How does an antibody grip a surface where charged side chains, aromatic rings and exposed backbone lie side by side? That is the problem posed by a patch of helices and loops on a methylated-DNA-[protein]-cysteine S-methyltransferase DNA binding domain-containing protein from Mycosphaerellales. Every structure and binding outcome here is a prediction, with no measurement behind it.

Target: MPRSEEAAMWYSAVYKAVQEVPYGRVTSYGHIARLLGYPERPRQVGICLKHLPEYADQPDARFNSTTVPWQRIINSKGIISHRGVGGAAKQEAALIQEGVEVTRGSLGERIIDFTVYGWFPPRLPSDREQEEMRAG

Starting antibody Fv: VH: EVQLVQSGGGLVKPGGSLRLSCAASGITYDDDLMSWVRQAPGKGLEWVSVIRDPRLTNYADSVKGRFTISRDNSKNTLYLQMNSLRAEDTAVYYCARTSGASGPTPAFKYWGQGTLVTVSS VL: DIQMTQSPSSLSASVGDRVTITCRASQSFLPVVNWYQQKPGKAPKLLIYASNRLQSGVPSRFSGSGSETEFTLTISSLHPDDFATYYCQQVGPNIRITFGQGTKVEIK

The predicted pose of the binder on its target:
Amino acid sequence: MPRSEEAAMWYSAVYKAVQEVPYGRVTSYGHIARLLGYPERPRQVGICLKHLPEYADQPDARFNSTTVPWQRIINSKGIISHRGVGGAAKQEAALIQEGVEVTRGSLGERIIDFTVYGWFPPRLPSDREQEEMRAG
Amino acid sequence: EVQLVQSGGGLVKPGGSLRLSCAASGITYDDDLMSWVRQAPGKGLEWVSVIRDPRLTNYADSVKGRFTISRDNSKNTLYLQMNSLRAEDTAVYYCARTSGASGPTPAFKYWGQGTLVTVSS
Amino acid sequence: DIQMTQSPSSLSASVGDRVTITCRASQSFLPVVNWYQQKPGKAPKLLIYASNRLQSGVPSRFSGSGSETEFTLTISSLHPDDFATYYCQQVGPNIRITFGQGTKVEIK
């Protein structure tokens, strides 16, 4: 498989996995990587999300800011990353739309309580559904 | 394909109570958003309430404190408990459901057939 | 809440006409809208999600566009089956859902 084709498959896999994160829930970059079978790749998940096209720029792209819920991915400490342009405030606003409470830590960091809002299944719902169909 | 089948409507006096049910069949997800949307005779659609779980719920101001949304995932059923009913609550009530975790904004792909609630002396 | 105002409230058109319905939001929070079709006595049907994505099974003559506070639903060539009422829908803070008031498309 060519390297450019392999990269495109990785981007698509990340975006599809992020699309399975439920409304009003958050998970970590590392958990997405684990769900995809590459627990060592949390940074490469972050890179995919940083490169997600904006709807205004590419409204017809299969994956853009209106089709991929990029806001639902935060770091393993429950903190909104400063990655991405304009990022932390925009991500906070998107999560508030979803009814997710965002608080401030002592250093001003934006914190989400994983015990209330976390989503950490052992496998993607689509993978579990596929396995159940084969078992039936 | 998912199908939503509603029950529980009818005629009730002001101040009375009703419980609406919406049972789903087909492949559904526990984290789907589910909503009640009503339509008074000759009027447009009005959102009533939304739920994923007890920690993620909300209500239109006109029904807050009187209506309670709930779901039972073991029966794949959505409920709306309506108390202290008023004449202005008269409407067809639809249940609606998303299909998994699509996009930043929920889109209600699946709708029940509607059930009429009439509040009249 | 974000108010959604549709324009026009009603219109009369002939089979084959191009129809455009506009939905304007009172503010630009997260500018994504969905569009629904409803026929008398029937439940609403999702047509467009994520502002411009066609729901499966919806004919390609339907399209959505727009951003910020202004969104459009376009029917490129009206069919008899398209005479219905159309609603836009948005989600505001704390999962509060808002529908536009509706646009009735009638046969001329």

Numbering is sequential along each chain. Antibody residues are marked heavy or light, and unmarked residues are the target's. Each step changes the reference, the best design so far.

Problem 1. Heavy Pro106 rests on Tyr23. Light Asn94 and light Ile95 pair with the Ile96–Gln97 backbone, the latter also touching Tyr23 and Glu98. Sort heavy Pro106Arg + light Asn94Thr + light Ile95Lys by predicted binding: stronger, weaker or unchanged?

Solution. Much weaker, and no reliable pose emerges. New positive charges may disturb the packing around Tyr23.

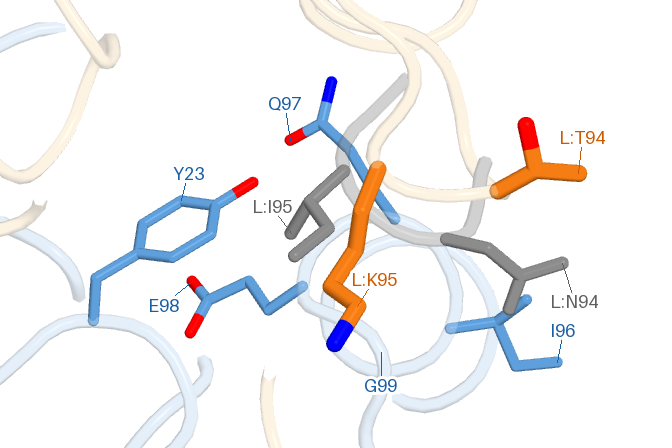
Light Ile95Lys + light Asn94Thr, overlaid on the earlier pose near Tyr23 and Gln97, with old side chains gray, new ones orange and target residues blue. In every panel, a dashed line is a polar contact in that particular model; the text follows the consensus of the predictions, so the two can differ.

Problem 2. Heavy Leu33 touches Tyr23, heavy Arg52 hydrogen-bonds to the Tyr23–Gly24 backbone, and heavy Asp53 salt-bridges Arg25. After heavy Leu33Ile + heavy Arg52Lys + heavy Asp53Asn, is the antibody predicted to attach better?

Solution. No, far less well, with no dependable pose. Neutralizing a partner of Arg25 is one plausible cause.

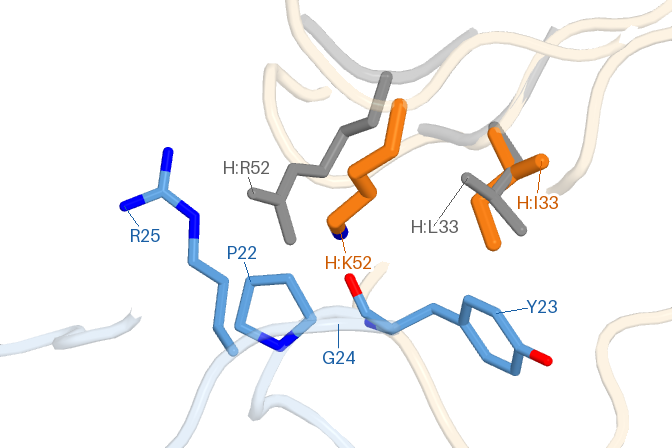
Heavy Arg52Lys + heavy Leu33Ile, overlaid on the earlier pose near Tyr23 and Arg25.

Problem 3. Light Leu30 lies against Ala94 and Gln97. Does light Leu30Ile enhance predicted binding?

Solution. No, it is essentially unaltered. Isoleucine keeps only Gln97, suggesting some latitude in aliphatic shape. Leucine stays.

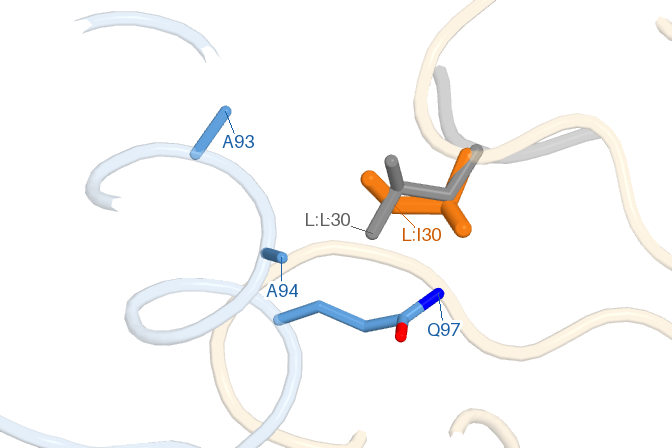
Light Leu30Ile with Ala94 and Gln97.

Problem 4. Heavy Leu56 touches Tyr23, the heavy Gly103 backbone hydrogen-bonds to Arg72, and light Phe29 touches Gln97. Classify heavy Leu56Arg + heavy Gly103Ile + light Phe29Ile by expected binding: stronger, weaker or unchanged?

Solution. Stronger, and this becomes the reference. Heavy Arg56 reaches Gly99 and Tyr117 and bonds to the Gly24 backbone. Neither isoleucine makes much contact, and heavy Pro104 takes over the Arg72 bond. Arginine's reach may help, though its contribution is not isolated.

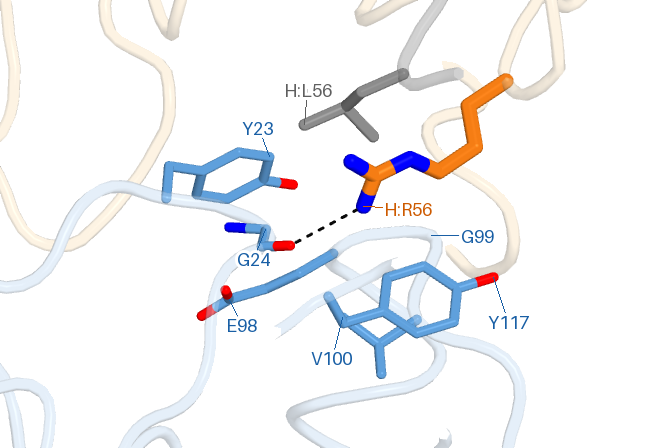
Heavy Leu56Arg with Gly24, Gly99 and Tyr117.

Problem 5. Heavy Asp31 touches Pro22 and salt-bridges Arg25, and heavy Ala101 touches Glu20. Light Arg53 lies on Thr67 and bonds to the Pro59 and Ala61 backbones. Does the modelled antibody attach better after heavy Asp31Ser + heavy Ala101Pro + light Arg53Gly?

Solution. No, far less well. Serine keeps Pro22 without the salt bridge, proline keeps Glu20, and glycine holds nothing steadily. Losing arginine's hydrogen bonds probably contributes.

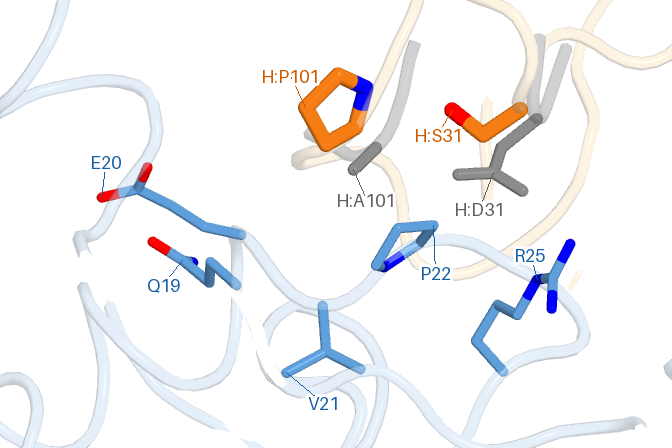
Heavy Ala101Pro + heavy Asp31Ser with Glu20, Pro22 and Arg25.

Problem 6. Light Pro93 only grazes Ile96 and Gln97. Is computed binding enhanced by light Pro93Asp?

Solution. No, it is much the same. Aspartate is equally peripheral, which may explain why its charge is tolerated. Proline stays.

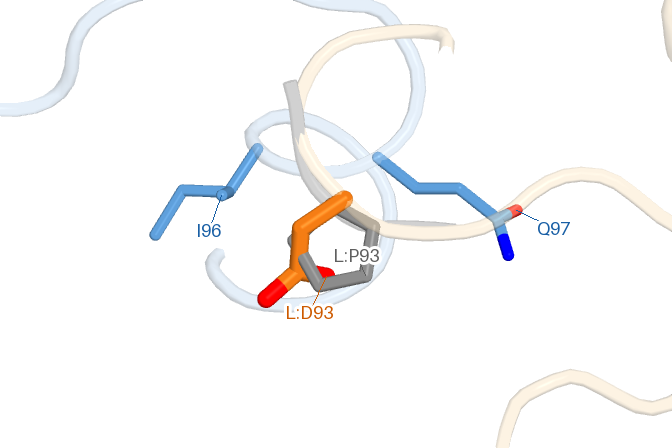
Light Pro93Asp with Ile96 and Gln97.

Problem 7. Heavy Asp30 has no lasting contact, while heavy Asp31 meets Pro22 and pairs with Arg25. Is attachment predicted to improve after heavy Asp30Arg + heavy Asp31Phe?

Solution. Yes, and both changes join the reference. Arginine makes no steady contact, while phenylalanine lies against Pro22 and Arg25. Aromatic rings suit proline and guanidinium surfaces, so packing may repay the lost salt bridge, though the altered charge could also matter.

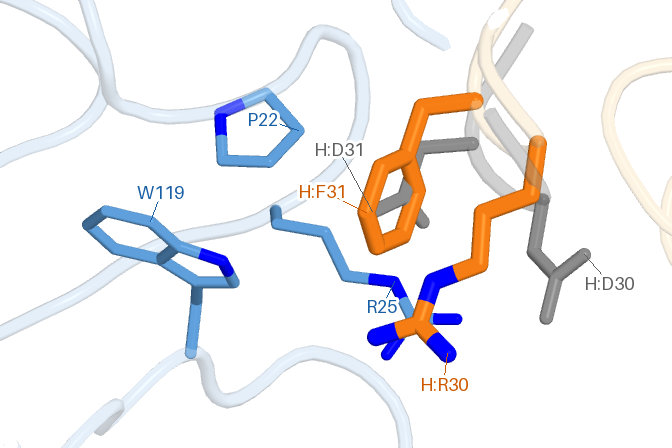
Heavy Asp31Phe + heavy Asp30Arg with Pro22, Arg25 and Trp119.

Problem 8. Light Leu30 touches Ala94, light Asn52 meets Tyr55 and bonds to the Pro59 backbone, and light Pro93 skims Ile96 and Gln97. Sort light Leu30Phe + light Asn52Tyr + light Pro93Glu by predicted binding: stronger, weaker or unchanged?

Solution. Much weaker, leaving the pose uncertain. Tyrosine may be too bulky to reproduce asparagine's hydrogen bond, but any of the changes could contribute.

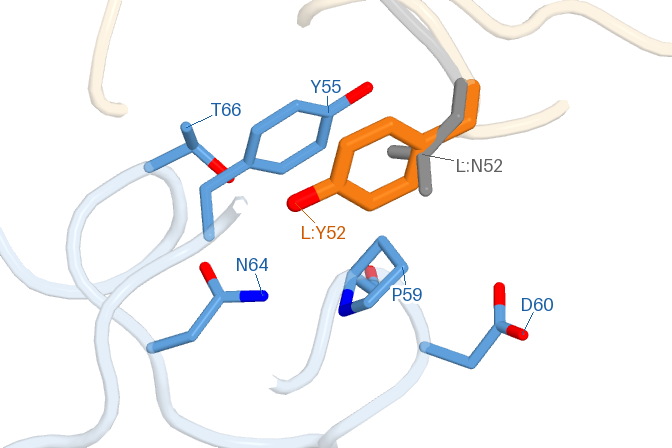
Light Asn52Tyr, overlaid on the earlier pose near Tyr55 and Pro59.

Problem 9. Heavy Ala101 now just brushes Pro22. After heavy Ala101Gln, is the antibody expected to attach better?

Solution. No, about as before. Glutamine reaches Pro125, but that contact apparently adds little. Alanine stays.

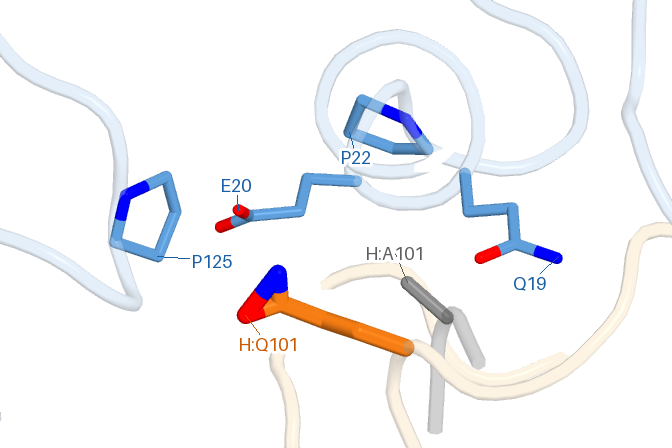
Heavy Ala101Gln with Pro22 and Pro125.

Problem 10. Heavy Ser102 grazes Gln19, heavy Thr105 has no stable contact, and light Arg53 holds Pro59, Ala61 and Thr67. Does heavy Ser102Asp + heavy Thr105Ser + light Arg53Asp enhance predicted binding?

Solution. No, it is greatly diminished. The antibody sits differently, with light Asp53 salt-bridging Lys90 and both new heavy residues making little or no contact. Aspartate cannot donate arginine's hydrogen bonds, which may unsettle the original pose.

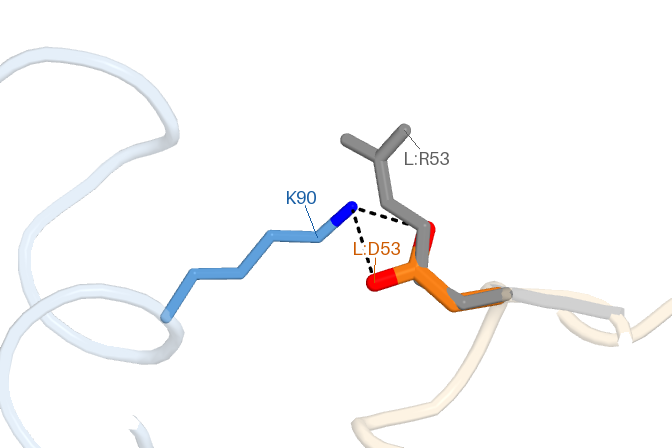
Light Arg53Asp with Lys90, the old antibody overlaid on the new pose.

Problem 11. Heavy Pro106 rests on Tyr23, and light Val91 meets Gln97 through packing and a backbone hydrogen bond. Classify heavy Pro106Thr + light Val91Leu by computed binding: stronger, weaker or unchanged?

Solution. Much weaker. Both new residues touch Tyr23 and leucine keeps the Gln97 bond, but light Asn94 and light Ile95 lose their backbone pairing. Added bulk or lost proline rigidity may shift their loop.

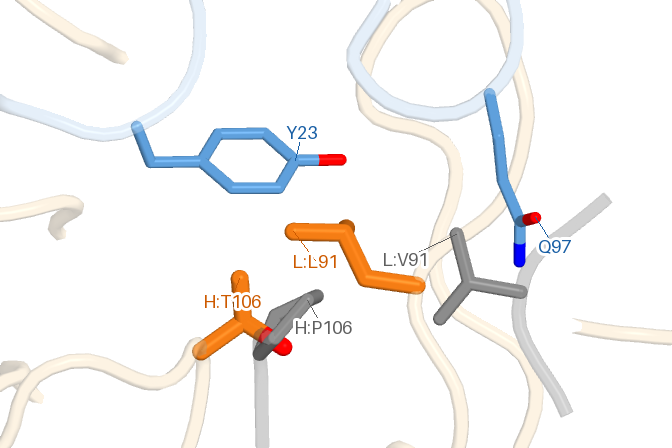
Light Val91Leu + heavy Pro106Thr with Tyr23 and Gln97.

Problem 12. Heavy Arg52 now lies against Tyr23 and Gly24 and bonds to the Glu98 backbone. Does the modelled antibody attach better after heavy Arg52Leu?

Solution. Yes, and this becomes the reference. Leucine keeps Tyr23, while heavy Arg56 regains the Gly24 hydrogen bond it loses in step 7. A compact nonpolar side chain probably suits the ring and eases the crowding of positive charge near Arg25.

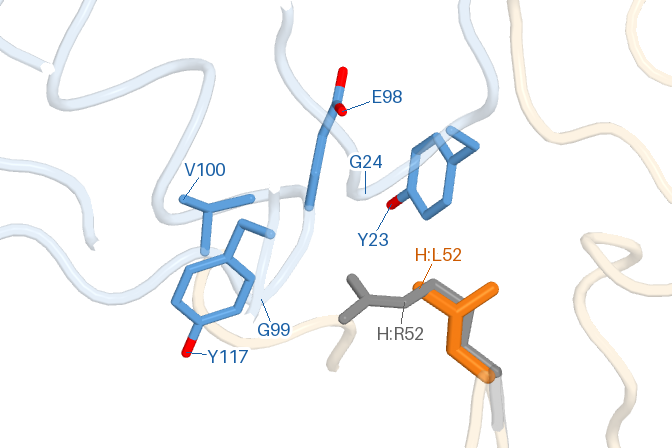
Heavy Arg52Leu with Tyr23, Gly24 and Glu98.

Problem 13. Light Ala50 skims Tyr55 and Thr66, while light Arg53 touches Thr67 and bonds to Pro59 and Ala61. Is expected binding enhanced by light Ala50Leu + light Arg53Tyr?

Solution. No, it is diminished. Both new residues meet Thr67, and tyrosine keeps only the Ala61 bond. One hydroxyl seems an incomplete substitute for guanidinium, though leucine may share the blame.

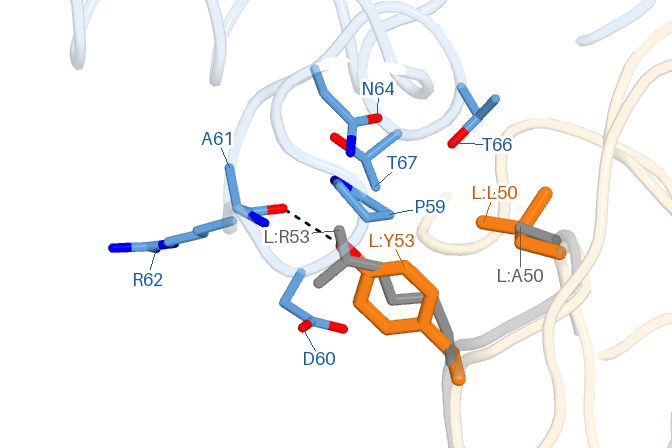
Light Arg53Tyr + light Ala50Leu with Pro59, Ala61 and Thr67.

Problem 14. Heavy Arg56 bonds to Gly24, touches Gly99 and Tyr117, and sits near the like-charged Arg25. Sort heavy Arg56His by predicted binding: stronger, weaker or unchanged?

Solution. About unchanged, so arginine stays. Histidine keeps Gly99 and Tyr117, and reduced repulsion may offset the lost hydrogen bond.

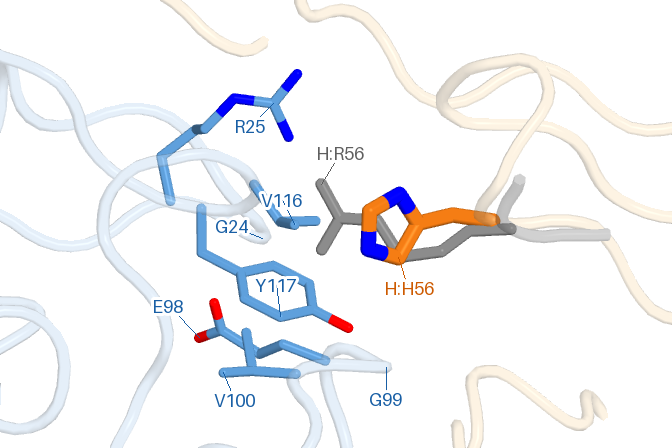
Heavy Arg56His with Gly24, Gly99 and Tyr117.

Problem 15. Heavy Leu33 and heavy Leu52 both press on Tyr23. Is attachment predicted to improve after heavy Leu33Phe + heavy Leu52Tyr?

Solution. No, it is far poorer. Phenylalanine keeps Tyr23, but the new tyrosine trades it for a bond to the Glu98 backbone. Two added rings probably crowd this spot.

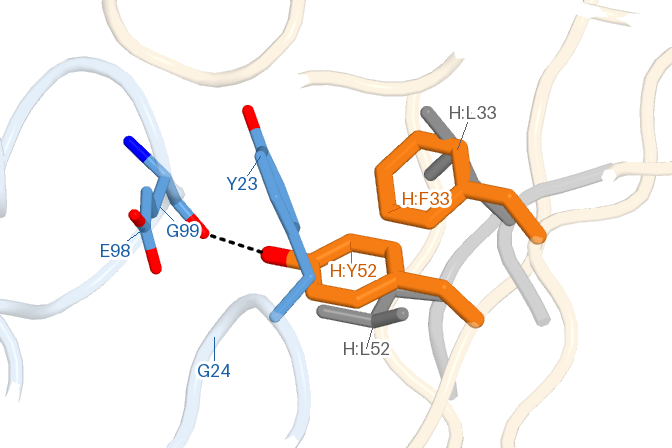
Heavy Leu52Tyr + heavy Leu33Phe with Tyr23 and Glu98.

The best design carries the changes from steps 4, 7 and 12, and is predicted to bind far better than the start.

Its sequence: VH: EVQLVQSGGGLVKPGGSLRLSCAASGITYRFDLMSWVRQAPGKGLEWVSVILDPRRTNYADSVKGRFTISRDNSKNTLYLQMNSLRAEDTAVYYCARTSGASIPTPAFKYWGQGTLVTVSS VL: DIQMTQSPSSLSASVGDRVTITCRASQSILPVVNWYQQKPGKAPKLLIYASNRLQSGVPSRFSGSGSETEFTLTISSLHPDDFATYYCQQVGPNIRITFGQGTKVEIK

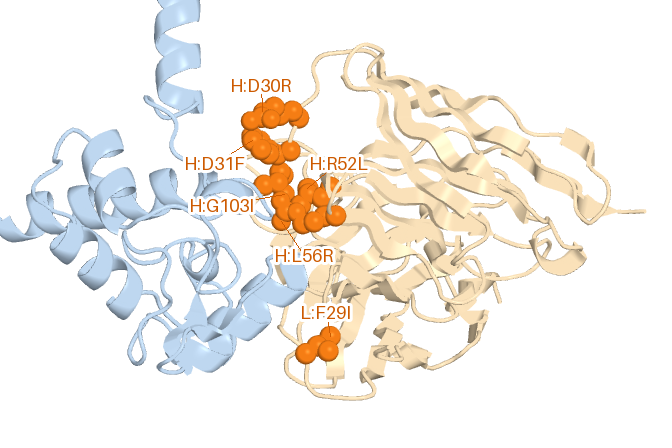
The final complex, with the target pale blue, the antibody pale orange and side chains differing from the start as orange spheres.

The predictions favor compact nonpolar side chains around Tyr23, as in heavy Leu33, heavy Leu52 and heavy Pro106. Beside Arg25 they favor a design with a ring at heavy position 31 and an acid at heavy position 53. Either arginine or histidine at heavy position 56 reaches Gly99 and Tyr117.

Elsewhere they favor hydrogen bonds to the target's backbone: donor side chains such as light Asn52 and light Arg53 for the Pro59–Ala61 loop, and an undisturbed main chain at light Asn94 and light Ile95 for Ile96–Gln97. Although most of the evidence comes from combined changes, it argues against removing those donors, displacing that pairing, or adding bulk or positive charge around Tyr23.